Q: What are the target and the starting binder?

A: The target is a LysR family transcriptional regulator from Francisella tularensis, possibly just one domain: MLYELKLFVAVINYGNLSAAGREFYLSPASISNKINALEEYYQTNLLRRTKRKIVPTKAGEKLYTTAI

The binder is an antibody Fv, numbered sequentially along each chain: VH: EVQLQQSGPELVKPGASVKMSCKASGYTFTSFFMHWVKQKPGQGLEWIGYIVPLDGGTKYNEKFKGKATLTSDKSSSTAYMELSSLTSEDSAVYYCARLNHPSYWGQGTLVTVSA VL: DIVMTQSPATLSVTPGDRVSLSCRASQSLDLVVHWYRQKSHESPRLLIKYDDTLASGIPSRFSGSGSGSDFTLSINSVEPEDVGVYYCQNDDTDPYTFGSGTKLEIK

Modelled complex:
Amino acid sequence: MLYELKLFVAVINYGNLSAAGREFYLSPASISNKINALEEYYQTNLLRRTKRKIVPTKAGEKLYTTAI
Amino acid sequence: EVQLQQSGPELVKPGASVKMSCKASGYTFTSFFMHWVKQKPGQGLEWIGYIVPLDGGTKYNEKFKGKATLTSDKSSSTAYMELSSLTSEDSAVYYCARLNHPSYWGQGTLVTVSA
Amino acid sequence: DIVMTQSPATLSVTPGDRVSLSCRASQSLDLVVHWYRQKSHESPRLLIKYDDTLASGIPSRFSGSGSGSDFTLSINSVEPEDVGVYYCQNDDTDPYTFGSGTKLEIK
């Protein structure tokens, strides 16, 4: 899951899937699938979408702090 | 320990340019935006823009286009801001900041524009 | 541009008071408002992130609330060390504007 954790951090840092996709050379769909796998591994939602950004859930904040 | 170390104060004449630095340590420089913020004496915070160290991409507050130029050097983990055509309105403290959570701010670089 | 309007500009209080600082956004915002405190001669420090989440190392007397365009930072019992200027910030879209600030003073 190290690769998925790095992707998760990038999604939060950029606030959107397309920008993270540039760093990881992945489509938004591929990113979504990898984030879903991470959420399944941790058995919780880690991200949520606002009007213009993707932001972490409370659980996502804890994971983000640990991963960086 | 995350640190943002900014270059020292600058005393400059109107019409000149100044380039200041922000050296990052304690984290992966290319994984985070670097923001720049202006604060005139006794006044509030103005967002200038950010740079994406990974690829050099930038975003600017429209008020600062043509005034500020943001660059970075991945090999030295250093972000730079150049201010051009200085006037007394540019006299301020300038911060670099990693505005992710947790946030980290440099100590500020004082620029004084004086004839 | 999203304008962040803070009120009051200055708030003079007695230690132990409960205070609330207002921040109004020119557009509806959700989970993208952050609060900073700047003490005299220091860099700003993050207090509240994502509207209502207490930042690491910040005392529990601080809290954030709000939704839509109206956001509030609360201090449930002001201490002398809380003197400083408080800024809200829009993190929704560039420019990532700061509010004008509320200066908190002790009487």
């Amino acid at each position: 899951m190290l690769y998925e954790l790095k992707l998760f951090v990038a999604v939060i840092n950029y606030g959107n899937l397309s920008a993270a996709g540039r760093e990881f050379y992945l489509s938004p769909a591929s990113i979504s699938n990898k984030i879903n796998a991470l959420e399944e591994y941790y058995q919780t939602n880690l991200l949520r979408r606002t009007k213009r950004k993707i932001v972490p859930t409370k659980a996502g904040e804890k994971l983000y702090t640990t991963a960086i | 320990e995350v640190q943002l170390q900014q270059s020292g104060p600058e005393l400059v004449k109107p019409g000149a340019s100044v380039k200041m630095s922000c050296k990052a340590s304690g984290y992966t420089f290319t994984s985070f935006f670097m923001h720049w913020v202006k604060q005139k004496p006794g006044q509030g915070l103005e967002w200038i823009g950010y740079i994406v160290p990974l690829d050099g991409g930038t975003k600017y507050n429209e008020k600062f286009k043509g005034k500020a130029t943001l660059t970075s050097d991945k090999s030295s983990s250093t972000a730079y801001m150049e201010l051009s055509s200085l006037t007394s309105e540019d006299s301020a403290v300038y911060y670099c900041a990693r505005l992710n959570h947790p946030s980290y701010w440099g100590q500020g670089t004082l620029v004084t524009v004086s004839a | 541009d999203i304008v962040m309007t803070q009120s009051p500009a200055t708030l003079s209080v007695t230690p132990g008071d409960r205070v609330s600082l207002s921040c109004r956004a020119s557009q509806s915002l959700d989970l993208v408002v952050h609060w900073y405190r700047q003490k005299s001669h220091e860099s700003p420090r993050l207090l509240i992130k994502y509207d209502d989440t207490l930042a690491s190392g910040i005392p529990s007397r601080f809290s954030g609330s709000g939704s839509g365009s109206d956001f509030t930072l609360s201090i449930n019992s002001v201490e002398p060390e809380d003197v400083g200027v408080y800024y809200c910030q829009n993190d929704d879209t560039d420019p990532y504007t700061f509010g004008s600030g509320t200066k908190l003073e002790i009487k």

Q: Where do they meet?

A: The heavy chain faces the target's helical residues N13, Y14, R22 and E23. The light chain covers a basic stretch from R48 to K58 and reaches E61. All structures and binding changes here come from computation, not measurement.

Q: Is heavy S31→H/light D92→E likely to harm binding?

A: Yes, likely harmful. In the parent sequence, the best design so far, heavy S31's backbone hydrogen-bonds to target N13, and light D92 forms a salt bridge with target R52. Glutamate keeps that charge, but the variant has no reliable pose to show which edit hurts.

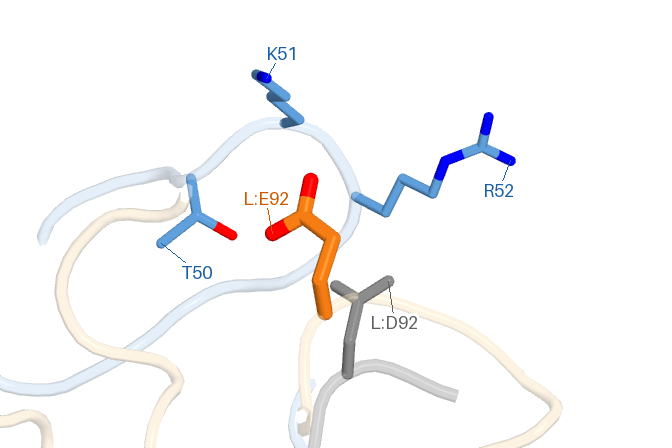
Light D92→E near target T50, K51 and R52, with the old side chain gray, the new orange and the target blue. Only one of the repeated predictions is pictured each time, with dashes for its possible hydrogen bonds; the text counts only contacts that most of the models share.

Q: How does heavy N100→Q/light D30→L affect recognition?

A: Predicted recognition is essentially unchanged. Heavy position 100 loses its faint contact with target N13 and Y64, while light position 30 still grazes target T50. Heavy H101 gains contacts with target I12 and Y64, but the parent sequence stays.

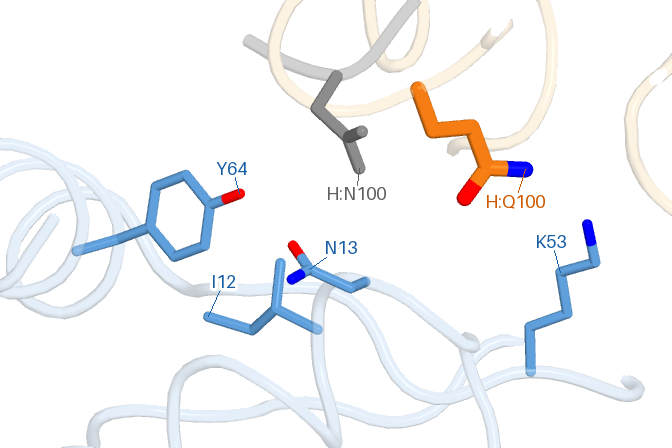
Heavy N100→Q with target I12, N13, K53 and Y64.

Q: Is the binder worse after heavy F33→Y/light D52→Q/light D92→W?

A: Yes, it is predicted to bind worse. Heavy F33 rests against target Y14, while light D52 and D92 pair with target K58 and R52. Removing both acids may cost attraction, though the new pose is too uncertain to tell.

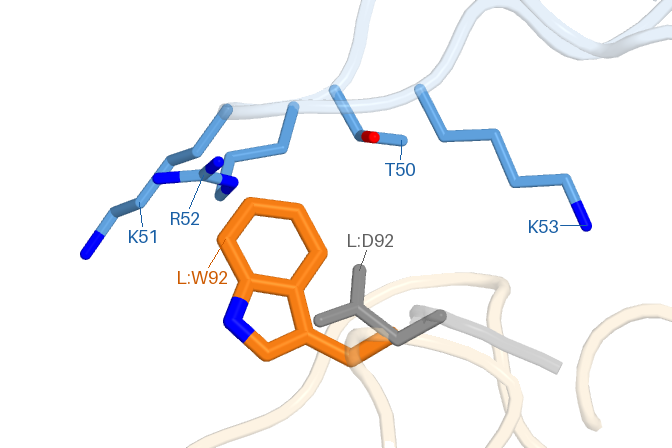
Light D92→W with target T50, K51, R52 and K53.

Q: Does light L31→Y/D52→Y/T93→Q damage the interface?

A: Yes, binding likely suffers. The original residues meet target R48 and V55, K58, and R52, respectively. The tyrosines add bulk and remove a negative charge, but no dependable pose emerges to explain the loss.

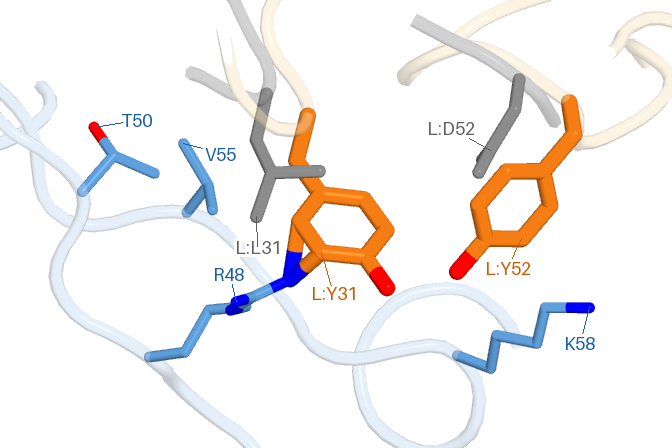
Light L31→Y/D52→Y with target R48, T50, V55 and K58.

Q: Is heavy N100→W/light K49→E likely to be harmful?

A: Yes, it likely is. Light K49, a framework residue, forms a salt bridge with target E61, which glutamate could repel. Tryptophan may also crowd target N13 and Y64. Both are guesses, since the variant's placement is unresolved.

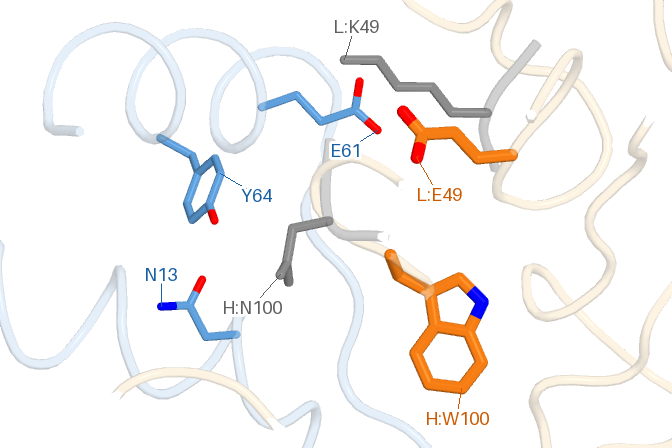
Light K49→E/heavy N100→W with target N13, E61 and Y64.

Q: What does heavy H101→F/light Y96→A do to recognition?

A: Recognition is predicted to suffer. Heavy H101 only brushes target Y64, and light Y96 only brushes target K53. Such faint contacts don't explain the decline, and the variant has no trustworthy pose.

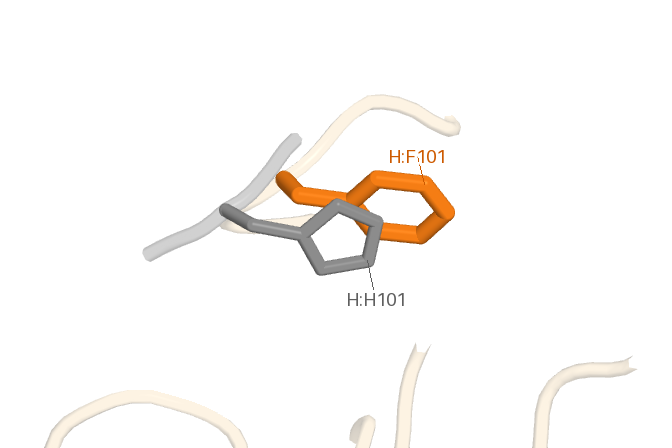
Heavy H101→F, with no target residue close enough to draw.

Q: Does heavy L54→F/light D30→G make a worse binder?

A: No, it is predicted to bind better, and becomes the parent sequence. Heavy position 54, in CDR-H2, still lies against target E23, where a ring may offer more surface. Light position 30 still skims target T50. The gain comes despite heavy D55 losing its salt bridge with target R22.

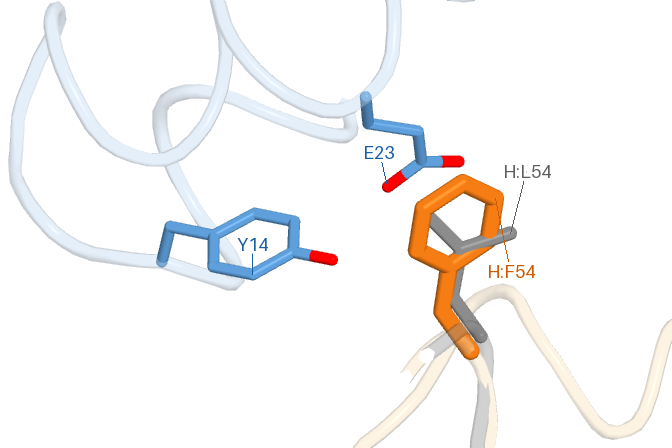
Heavy L54→F with target Y14 and E23.

Q: Would heavy G57→P/light D91→F damage the interface?

A: No, binding likely benefits, and both edits carry forward. Light position 91, in CDR-L3, gives up its salt bridge and backbone hydrogen bond to target K53 for a glancing contact. Heavy P57 now grazes target R22 and may stiffen its loop.

Elsewhere, heavy F33 gains target N16 and A19, and heavy T30's backbone bonds to target Y14. Heavy S31 loses its bond to target N13, and light L31 and K49 lose some packing. The gain may come from this overall resettling.

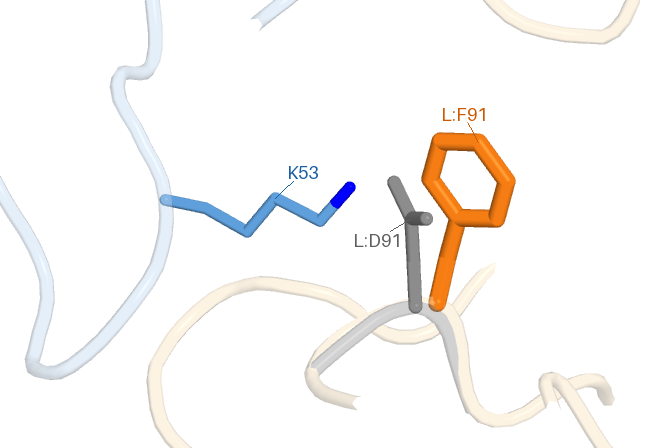
Light D91→F beside target K53, with the old binder laid onto the new pose.

Q: Is heavy F32→Y/P57→L likely to hurt?

A: Yes, likely very harmful. Tyrosine adds hydrogen bonds to target N13 and Y64, and leucine still grazes target R22, but heavy F33 loses target N16. Removing proline may loosen the loop; the contacts alone hardly explain so large a drop.

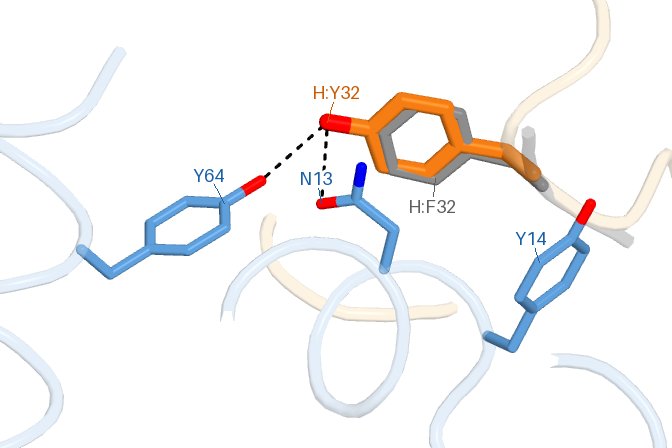
Heavy F32→Y with target N13, Y14 and Y64.

Q: How does recognition fare with heavy N100→M/light T53→D?

A: It is expected to suffer. Heavy N100 now hydrogen-bonds to the backbone of target I12 and N13, which methionine does not. Light D53 gains a salt bridge with target K58 but sits near the like-charged E61, and heavy H101 loses its bond to E61. Those costs plausibly outweigh the new bridge.

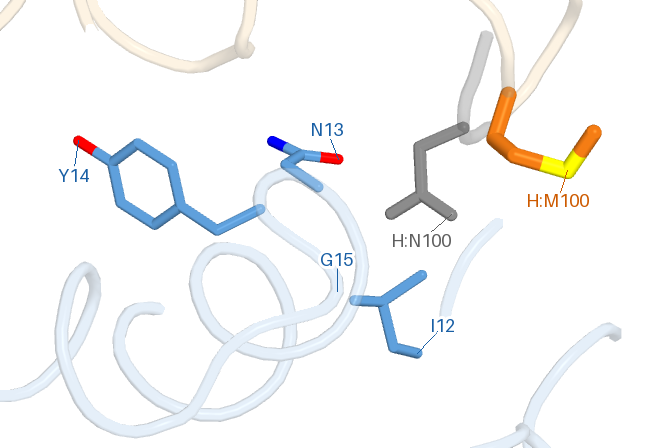
Heavy N100→M with target I12, N13, Y14 and G15.

Q: Is the binder worse with heavy F54→N/light L31→I/light D92→N?

A: Yes, predicted binding is far worse. The edits remove the ring against target E23, reshape the side chain against target R48 and neutralise the partner of target R52. Without a credible pose, the blame cannot be divided.

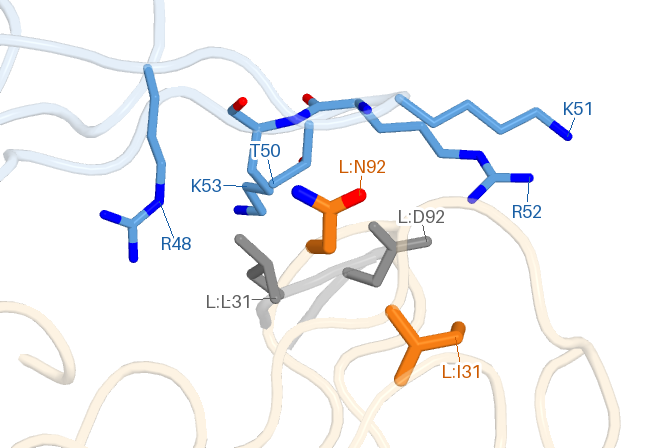
Light D92→N/L31→I laid onto the earlier design's pose, with target R48, T50, K51, R52 and K53.

Q: Does heavy F33→V/D55→A damage the interface?

A: Yes, binding likely suffers badly. Heavy F33 spans target Y14, N16 and A19, and heavy D55 again pairs with target R22 in the parent sequence. The smaller replacements probably sacrifice both packing and charge pairing, though their pose is uncertain.

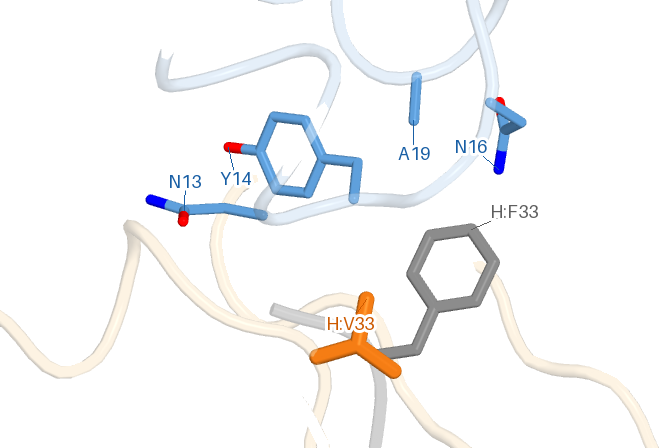
Heavy F33→V with target N13, Y14, N16 and A19.

Q: Is heavy F54→L/light D92→N likely to be harmful?

A: Yes, likely severely so. Leucine still contacts target E23 and adds R22, while asparagine loses the salt bridge with target R52, leaving only faint contacts. Leucine also appears in the earlier, weaker parent sequence, so the ring may matter, but neither edit is isolated.

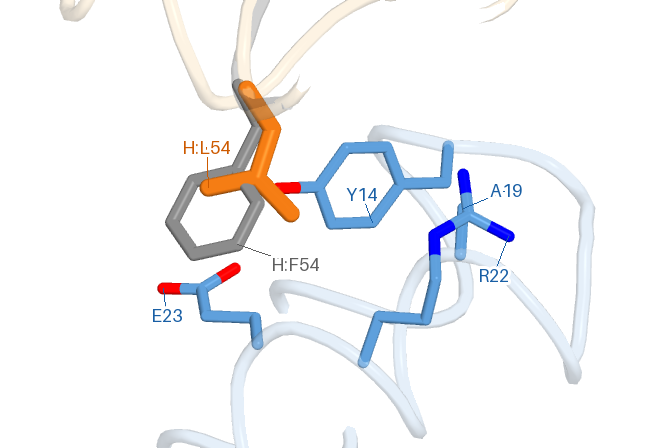
Heavy F54→L with target Y14, A19, R22 and E23.

Q: What happens to recognition with heavy P102→D/light L29→D/light G30→D?

A: Predicted recognition improves, making this the parent sequence. Light D30, restored in CDR-L1, now presses against target T50 and hydrogen-bonds to the backbone of target K51. Light D29 newly grazes K51, while heavy position 102 still makes no steady contact.

Light D51 gains a salt bridge with target R48, light D92 a bond to target T50, and light V32 contact with target V55. Heavy N100 and light Y96 lose hydrogen bonds. Extra negative charge plausibly suits this basic stretch.

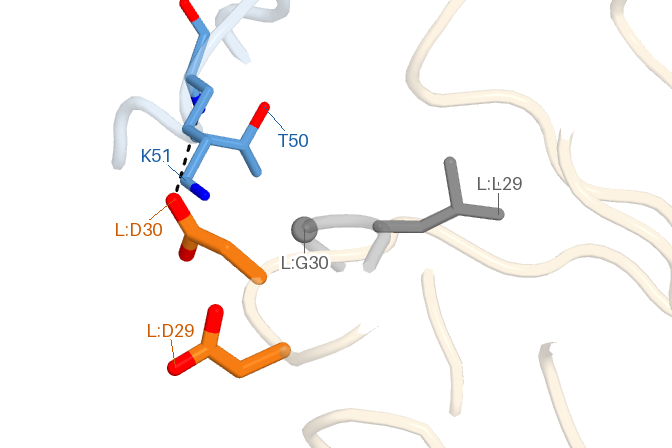
Light G30→D/L29→D with target T50 and K51.

Q: Does light D51→S/D92→S leave a worse binder?

A: No, it is predicted to bind about the same, and the parent sequence stays. The salt bridges to target R48 and R52 and the bond to T50 vanish, though light S92 still leans on R52. Those bridges appear dispensable in this background.

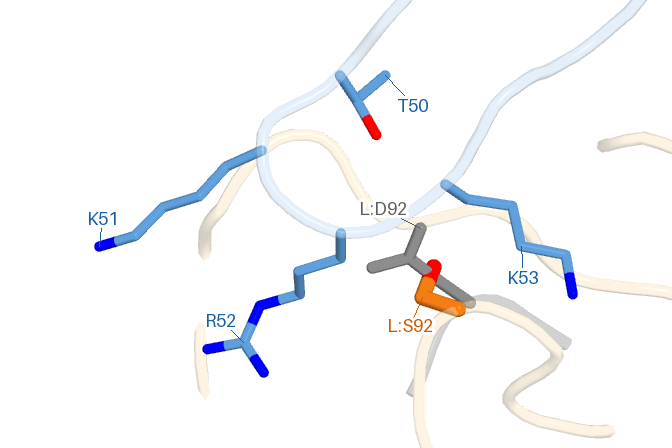
Light D92→S with target T50, K51, R52 and K53.

Q: Would heavy F32→W/heavy N100→D/light D92→R damage the interface?

A: Yes, binding likely suffers. Heavy W32 keeps contact with target N13, and heavy D100 settles against target Y14. Light R92, however, puts positive charge beside target R52, and light D30, D51 and T93 lose contacts. Repulsion is a plausible contributor.

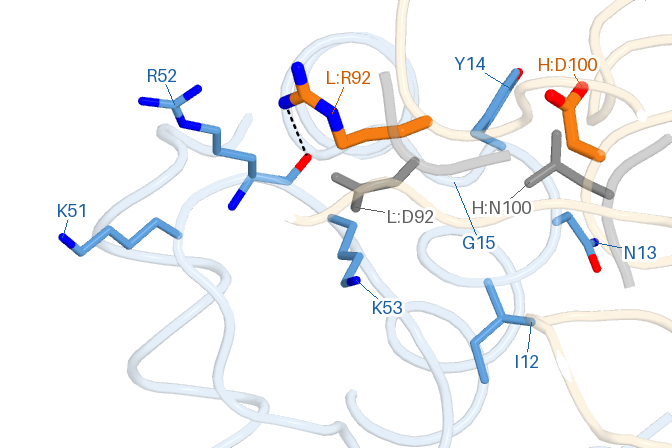
Light D92→R/heavy N100→D with target I12, N13, Y14, G15, K51, R52 and K53.

Q: Is heavy F32→N/N100→D likely to harm binding?

A: Yes, likely very harmful. Both new residues lie against target N13, but heavy F33 loses target N16 and light D51 loses target R48. The previous variant shares heavy N100→D and falls less, hinting that losing the ring at heavy 32 is costly.

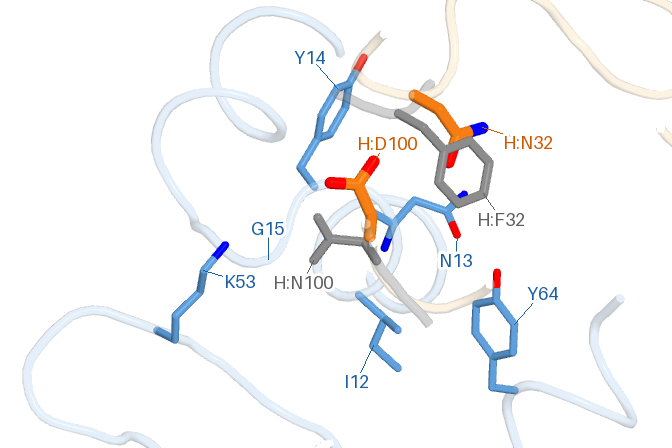
Heavy N100→D/F32→N with target I12, N13, Y14, G15, K53 and Y64.

Q: Which design is best overall?

A: The one carrying heavy L54→F/G57→P/P102→D and light L29→D/D91→F. It is predicted to bind far better than the start, with a confidently modelled interface: VH: EVQLQQSGPELVKPGASVKMSCKASGYTFTSFFMHWVKQKPGQGLEWIGYIVPFDGPTKYNEKFKGKATLTSDKSSSTAYMELSSLTSEDSAVYYCARLNHDSYWGQGTLVTVSA VL: DIVMTQSPATLSVTPGDRVSLSCRASQSDDLVVHWYRQKSHESPRLLIKYDDTLASGIPSRFSGSGSGSDFTLSINSVEPEDVGVYYCQNFDTDPYTFGSGTKLEIK

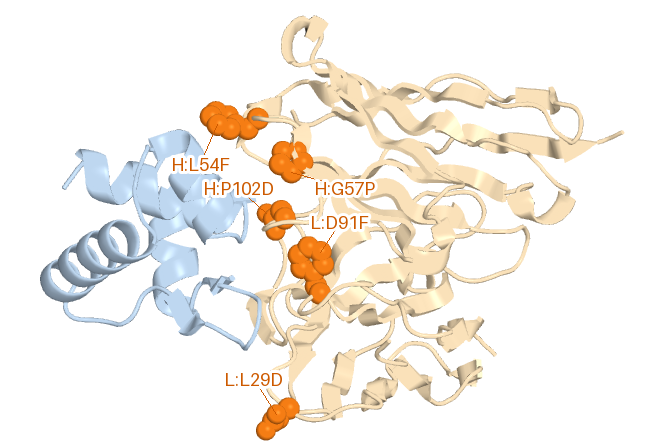
The final complex, target pale blue and binder pale orange, with side chains that differ from the start as orange spheres.

Q: What does this target want from a binder?

A: On the helical side, the predictions favor phenylalanines at heavy 32, 33 and 54, against target N13, the Y14/N16/A19 patch and E23. They also favor keeping heavy P57 and the acid at heavy 55 opposite target R22. Target E61 is met by heavy H101 and positively charged light K49.

Along the basic stretch, they favor aspartates at light 29 and 30 near target T50 and K51, with aromatic light Y50 against target V55 and P56, and light F91 and Y96 against target K53. Light 51 and 92 tolerate serine.

They argue against shrinking the heavy-chain rings, placing positive charge beside target R52 or adding acids near target E61. Since the edits come in groups, these preferences are inferences, and an extra hydrogen bond or salt bridge does not guarantee better predicted binding.